# A nanobody against a DUF3775 domain-containing protein

A tryptophan on a helix marked the binding site on this target, a DUF3775 domain-containing protein from Alphaproteobacteria. The site also took in leucine and methionine side chains, acidic residues and the target's N-terminus. All the complexes described here were computed, so the binding outcomes drawn from them are predictions and not measurements.

Target sequence: MVLGEVLERLGDEAYAAETLVALEDLNLMVQVEAAGRPFGEDIGEYAAGASRRFAQIASDEDWLALMTALERADDAGTACLKHMLEWSLRHDAKSADEGCGGECTCERS

Starting nanobody: QLQLVESGGGLVQAGGSMRLSCAASRNFLLFETGWHRQAPGKQRELVAKIDFLGTEYADSVKGRFTISRDNTKNTVYLQMNSLKVEDTAVYYCAATTFPNGQTYWGQGTQVTVSS

The two are predicted to dock like this:
């Protein structure tokens, strides 16, 4: 299975939610639920969105970090999603701190 | 820009083997790379693709063809075993960027399998 196929599957909200649950990472789950709330997104919506945003805007350094994480992983799907969620959480936190002058409406996409 | 140059094609008897090579003009670590083929009168079809995570094959070539990649030589290979007359086609090397899905193509190399 190539990475492009993994990313395509993770773009599906139901598959992304199942993959996040399969991680069994309760701290990450809580963070994802909290991060999705300002956007009206459940965990599947946030997770699928994170994978799509990563594919669209991640830097070469971000991609190399993903490749490094996947080299040590037992399961590429769960490791890929975890990496992209951690990346997305960092970007959402950064946007909340920096992104908006005046009337702040921080849009994703 | 990325430039791709295929080599290794030619004439081979059915049941034989052949290896194709595709040299890239620069590092393709962040590319999905692979091979497509186009037989006379048919549309171009995927044969195999590879990235740093893994591989994918068309059903018609599974168990007979193996794709591999040497990132230090910026080269992707297609080992073709147990060749059949229906494998006769022009084989094209392809590489696709992850962010935008832009695809770069080589000029193609002819593979002809005779009975």
């Amino acid at each position: 299975m190539v990475l492009g196929e993994v990313l395509e599957r993770l773009g599906d909200e139901a598959y992304a939610a199942e993959t996040l649950v399969a991680l069994e990472d309760l701290n990450l789950m809580v963070q994802v639920e909290a991060a999705g709330r300002p956007f009206g997104e459940d965990i599947g919506e946030y997770a699928a969105g994170a994978s799509r945003r990563f594919a669209q805007i991640a830097s070469d350094e971000d991609w190399l970090a993903l490749m490094t994480a996947l080299e040590r992983a037992d399961d590429a799907g769960t490791a890929c999603l975890k990496h992209m969620l951690e990346w997305s959480l960092r970007h959402d936190a950064k946007s909340a701190d920096e992104g908006c002058g005046g009337e702040c409406t921080c849009e994703r996409s | 820009q990325l430039q791709l140059v295929e080599s290794g094609g030619g004439l081979v008897q059915a049941g034989g083997s052949m290896r194709l090579s595709c040299a890239a003009s620069r590092n393709f670590l962040l590319f999905e790379t692979g091979w497509h083929r186009q037989a006379p009168g048919k549309q171009r079809e995927l044969v195999a693709k590879i990235d740093f995570l893994g591989t994918e094959y068309a059903d018609s070539v599974k168990g007979r063809f193996t794709i591999s990649r040497d990132n230090t030589k910026n080269t992707v290979y297609l080992q073709m075993n147990s060749l059949k007359v229906e494998d006769t086609a022009v084989y094209y090397c392809a590489a696709t960027t992850f962010p935008n899905g832009q695809t770069y193509w080589g000029q193609g190399t002819q593979v002809t399998v005779s009975s």

Residues are numbered sequentially along each chain, without an antibody numbering scheme. A script chose the mutations, and each variant was made from and compared with the best design so far, called the parent sequence.

## The target's N-terminus and the region around D60

The first variant carried D51->Y in CDR2. The binder's D51 had rested against target V2 and L3 and hydrogen-bonded to the L3 backbone. The mutation was predicted to impair binding and was dropped. No reliable bound arrangement emerged, perhaps because a bulky tyrosine could not approach the backbone as the short aspartate had.

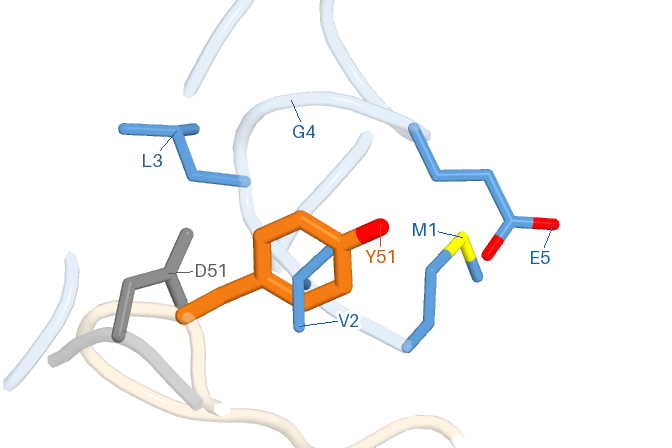
D51->Y is laid onto the parent's pose near target M1, V2, L3, G4 and E5, with the old side chain gray, the new one orange and target residues blue. Here and below, any dashes link polar atoms that lie close in one sampled model; the text goes by what most predictions agree on, which may be fewer bonds.

In CDR3, P99->R replaced a proline that only grazed target A55 and Q56. The modelled interface improved, and R99 entered the parent sequence. The arginine lay against target A55, hydrogen-bonded to the A58 backbone and formed a salt bridge with D60, so its reach and charge probably explained the gain. Elsewhere, binder D51 gained a hydrogen bond to the target G4 backbone, and binder F98 met target G4 and L7. Binder L30 lost contact with target D60, and binder T55 lost its backbone hydrogen bond to target M1.

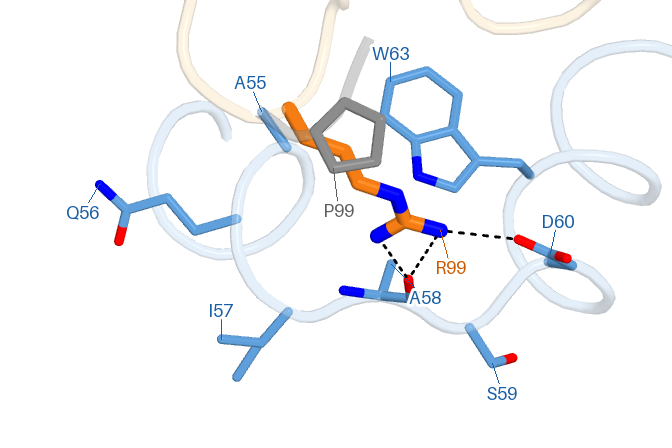
P99->R is shown with target residues A55 to D60 and W63.

## CDR2 and its neighbouring loops

The next variant combined L29->I in CDR1 with G54->Y in CDR2. L29 had lightly brushed target M67, and G54 had done the same with target M1 and V2. Together the mutations were predicted to destabilize the complex severely, and neither was kept. The nanobody could not be placed with confidence, and the two effects could not be separated.

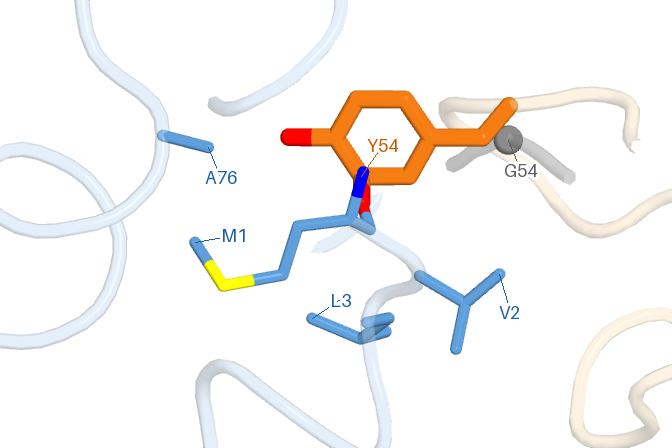
G54->Y is shown with target M1, V2, L3 and A76.

L53->F exchanged a CDR2 leucine nestled among target V2, L3 and A76 for an aromatic residue. The modelled interface deteriorated sharply, so L53 stayed. There was no dependable structure to inspect, but a rigid ring may have fitted poorly where the branched leucine had sat, even though both are hydrophobic.

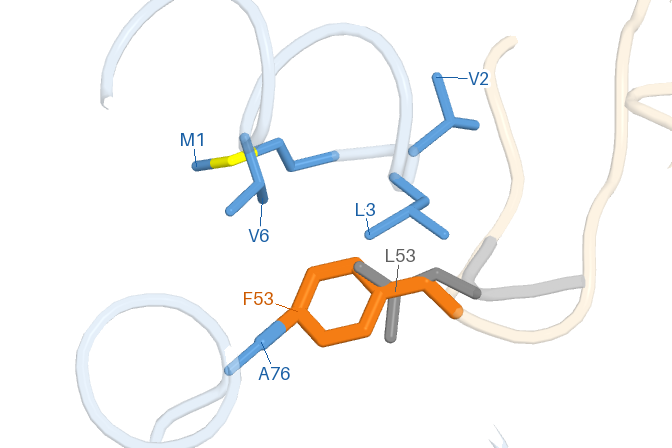
L53->F is shown with target M1, V2, L3, V6 and A76.

Another variant changed the same leucine with L53->P and added F98->M in CDR3, where the phenylalanine had contacted target L3, G4, L7 and W63. Predicted binding was greatly impaired, and the pair was discarded. No convincing complex formed in the model. Proline could have distorted CDR2, and methionine lacks the flat face of the ring, but either or both might have been responsible.

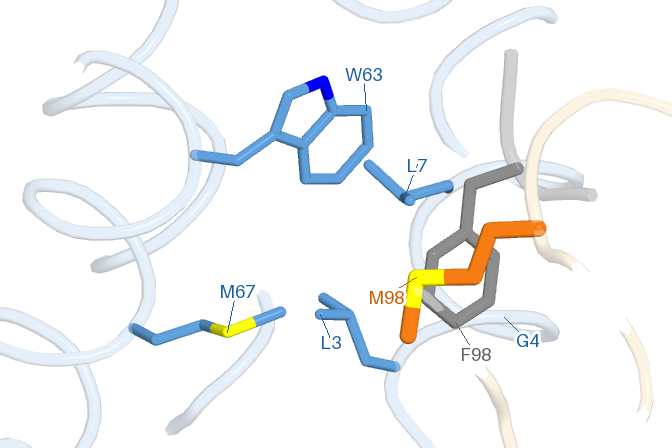
F98->M is shown with target L3, G4, L7, W63 and M67.

G54->L, on its own, added a side chain where the binder's glycine skimmed target M1 and V2. It was predicted to destabilize the complex strongly and was not retained. The binding geometry became uncertain. Such faint contacts did not explain so large a loss, which suggested that the CDR2 turn depended on glycine's small size or unusual backbone freedom.

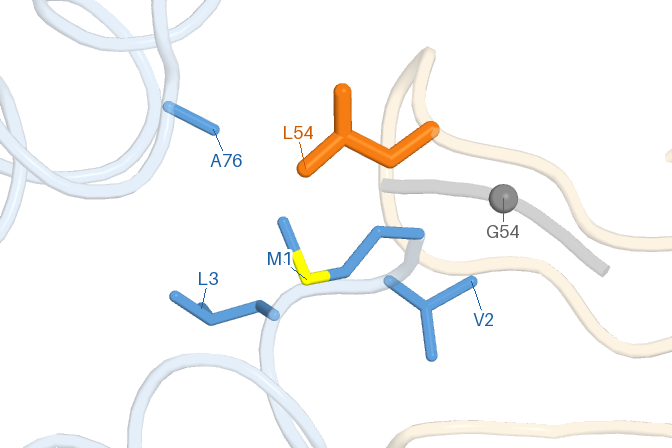
G54->L is shown with target M1, V2, L3 and A76.

G54->V and F98->M came together, altering that glycine and the ring lying against target L3, G4, L7 and W63. The parent sequence stood, as the modelled interface deteriorated greatly. No trustworthy placement was found. A branched valine might have strained the turn, though the methionine's share remained unknown.

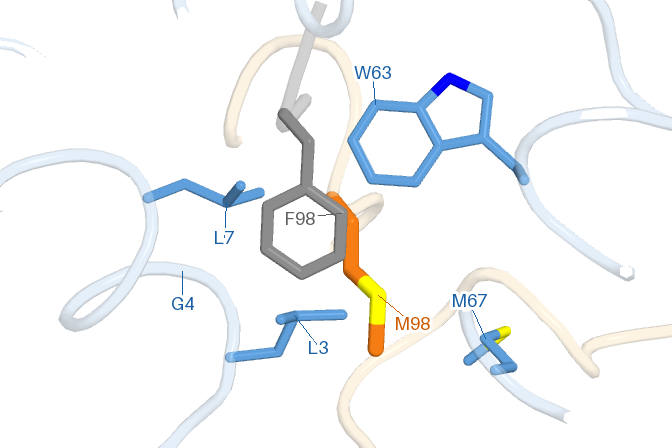
F98->M is drawn among target L3, G4, L7, W63 and M67.

Within CDR2, D51->L was paired with G54->Q. D51 had contacted target V2 and L3 and bonded to the L3 and G4 backbone, while G54 sat at the edge of target M1 and V2. This combination was predicted to impair binding severely and was set aside. The model gave no clear binding mode. Leucine's side chain cannot form the aspartate's hydrogen bonds, and losing the glycine may also have mattered.

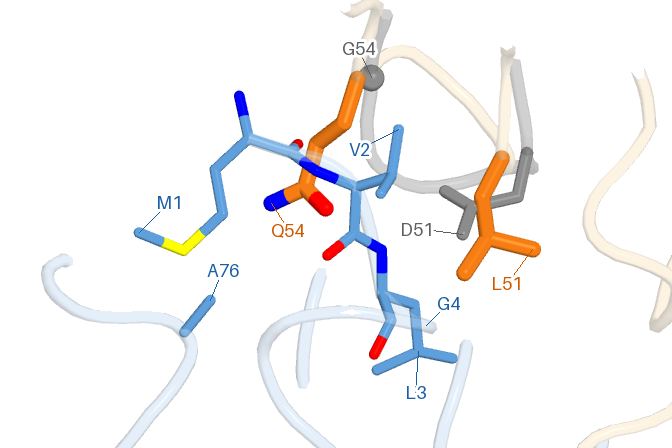
D51->L and G54->Q are laid onto the parent's pose near target M1, V2, L3, G4 and A76.

L53->R put a long, charged side chain in place of the leucine touching target V2, L3 and A76. A large destabilization was predicted, and the leucine remained. No reliable contacts could be read, but these nonpolar neighbours probably offered little compensation for burying a charge.

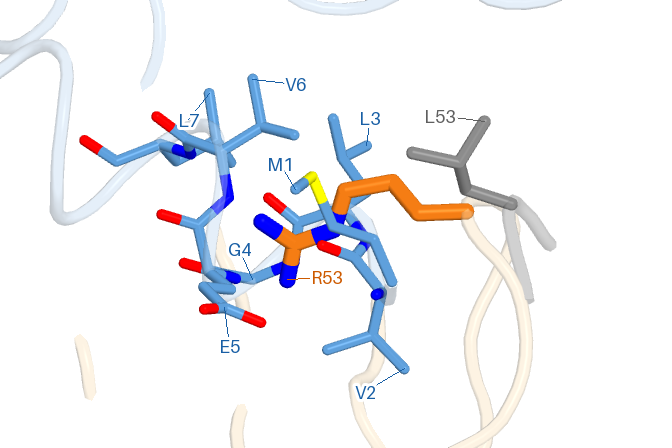
L53->R is laid onto the parent's pose beside target residues M1 to L7.

## Around the target's V2

At the start of CDR2, K49->W replaced a lysine that leaned on target V2. The modelled interface deteriorated, and K49 was kept. The tryptophan made only glancing contact with V2, and binder F98 lost its packing against target G4 and L7. The bulky ring may have shifted the nanobody in a way that the flexible lysine did not.

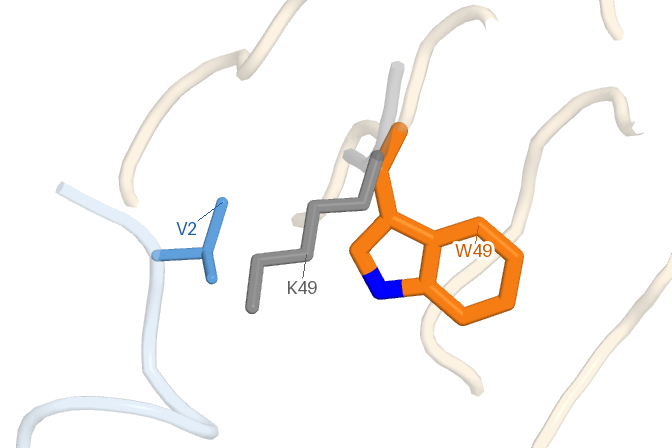
K49->W is shown with target V2.

G54->I again changed the glycine that lay just within reach of target M1 and V2. It was predicted to impair binding greatly and was not carried forward. As with leucine, no well-defined complex emerged, supporting the idea that this turn could not accommodate a bulky side chain.

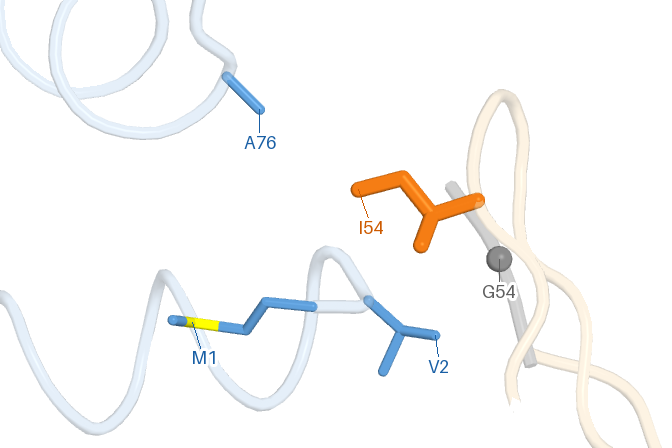
G54->I is shown with target M1, V2 and A76.

In CDR1, E32->S shortened a glutamate that had made marginal contact with target V2, G4 and E5. The mutation was predicted to stabilize the complex, and S32 joined R99 in the parent sequence. The serine merely brushed target V2, while the backbone hydrogen bond between binder T55 and target M1 returned. Removing a negative charge near target E5 plausibly eased repulsion and let the N-terminus settle against CDR2.

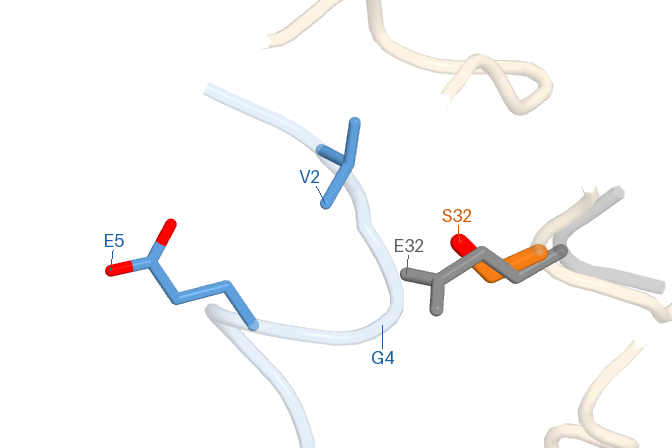
E32->S is shown with target V2, G4 and E5.

## From the target's W63 helix to its N-terminal helix

One variant combined L30->F in CDR1 with T97->A in CDR3. L30 had rested on target W63, whereas T97 had no consistent contact with the target. The modelled interface improved, and both mutations passed into the parent sequence. F30 spread across target D60, W63 and M67, and binder R99 now reached W63 too. A97 made no lasting contact. Broader coverage of the helix by the ring was the likelier explanation, although neither mutation was tested alone.

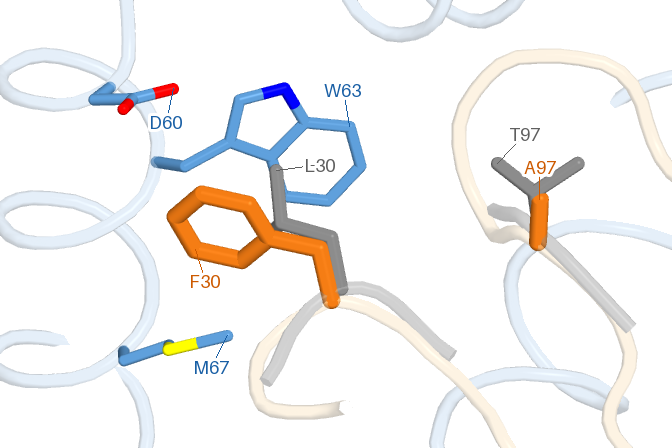
L30->F and T97->A are shown with target D60, W63 and M67.

S32->D in CDR1 and I50->P in CDR2 followed. The serine had lightly touched target V2 and G4, and the isoleucine had grazed V2. The pair was predicted to destabilize the complex severely and was dropped. The bound arrangement was left in doubt. Aspartate may have restored repulsion near target E5, or proline may have bent the backbone leading into binder D51.

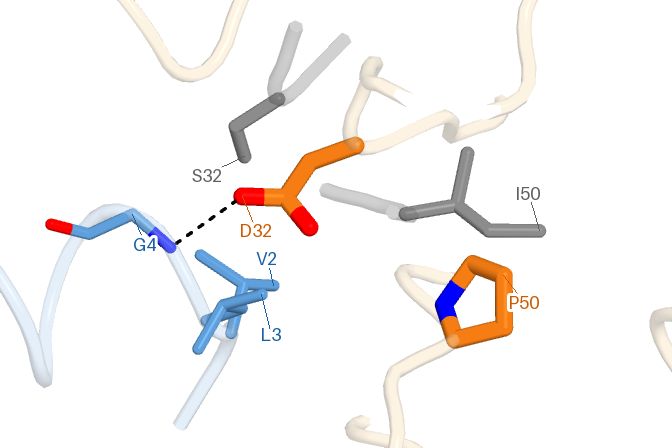
S32->D and I50->P are shown with target V2, L3 and G4.

F30->N substituted a small polar amide for the CDR1 ring covering target D60, W63 and M67. Predicted binding fell steeply, so F30 stayed. No credible complex was obtained. Asparagine probably could not supply the nonpolar surface that both leucine and phenylalanine had presented to W63.

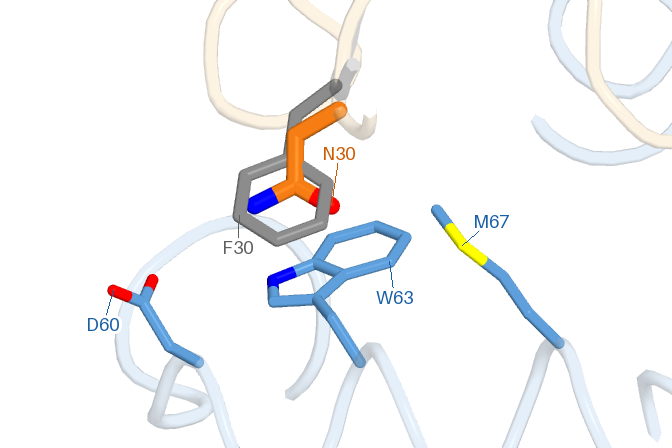
F30->N is shown with target D60, W63 and M67.

F98->G removed the CDR3 side chain that by then contacted target L3, G4, L7, W63 and M67. The modelled interface deteriorated drastically, leaving the parent sequence unchanged. The nanobody had no assured position, probably because the ring had filled the space between two target helices. Glycine may also have loosened the loop.

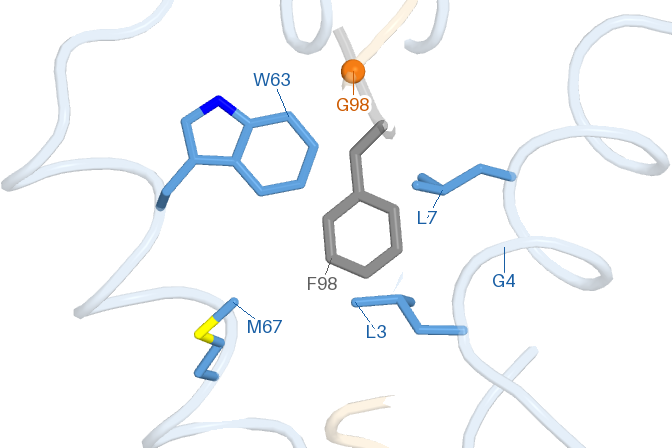
F98->G is laid onto the parent's pose near target L3, G4, L7, W63 and M67.

D51->M replaced the CDR2 aspartate that touched target V2 and L3 and bonded to the L3 and G4 backbone. It was predicted to impair binding heavily and was rejected. Again no dependable complex appeared. Backbone NH groups at the start of a helix lack partners within it, and aspartate probably capped them in a way that methionine, leucine and tyrosine could not.

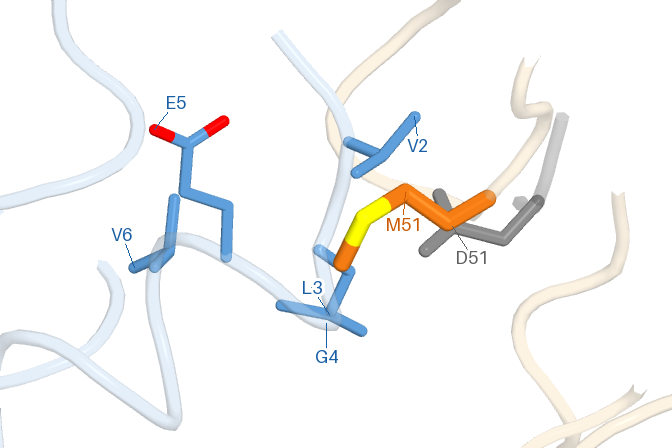
D51->M is laid onto the parent's pose beside target residues V2 to V6.

F98->I put a branched aliphatic residue where the ring met target L3, G4, L7, W63 and M67. The complex was predicted to be much less stable, and F98 was retained. The variant's contacts could not be established. Taken with the glycine result, this suggested that the position needed the ring's size and shape as well as its hydrophobicity.

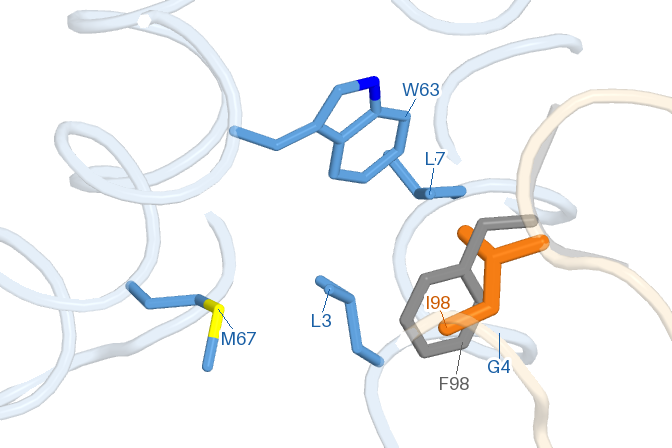
F98->I is shown with target L3, G4, L7, W63 and M67.

## The whole interface

The best design carried L30->F, E32->S, T97->A and P99->R. Its interface was modelled with confidence, and it was predicted to bind far better than the starting nanobody.

Final sequence: QLQLVESGGGLVQAGGSMRLSCAASRNFLFFSTGWHRQAPGKQRELVAKIDFLGTEYADSVKGRFTISRDNTKNTVYLQMNSLKVEDTAVYYCAATAFRNGQTYWGQGTQVTVSS

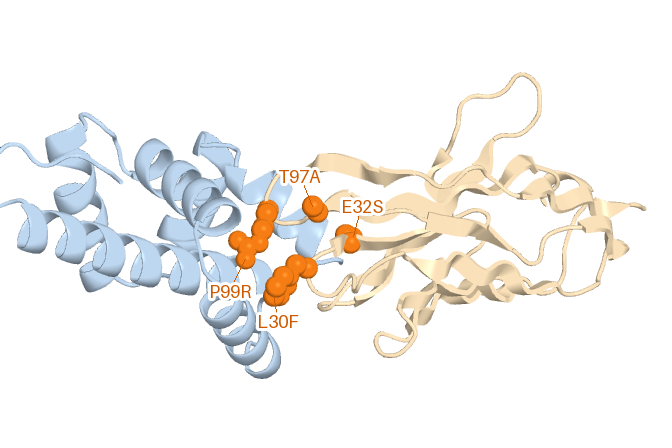
The final complex is shown with the target pale blue, the binder pale orange and the side chains that differ from the start as orange spheres.

At the target's N-terminus, the predictions favored keeping the binder's CDR2 intact: aspartate at 51 to accept backbone hydrogen bonds, leucine at 53 for a close nonpolar fit, glycine at 54 and lysine at 49 beside target V2. In CDR1, a small neutral serine at 32 was preferred to an acid near target E5. Binder F52, against target M67 and E71, was never varied, nor was binder E56, which remained close to the like-charged E5.

Around target W63, the predictions favored phenylalanine at binder position 98, a hydrophobic residue at 30 (probably best as phenylalanine) and arginine at 99 to pair with target D60. They argued against bulky side chains at 54, tryptophan at 49, a ring or a charge at 53, a small polar residue at 30, and giving up either the D51 hydrogen bonds or the F98 ring.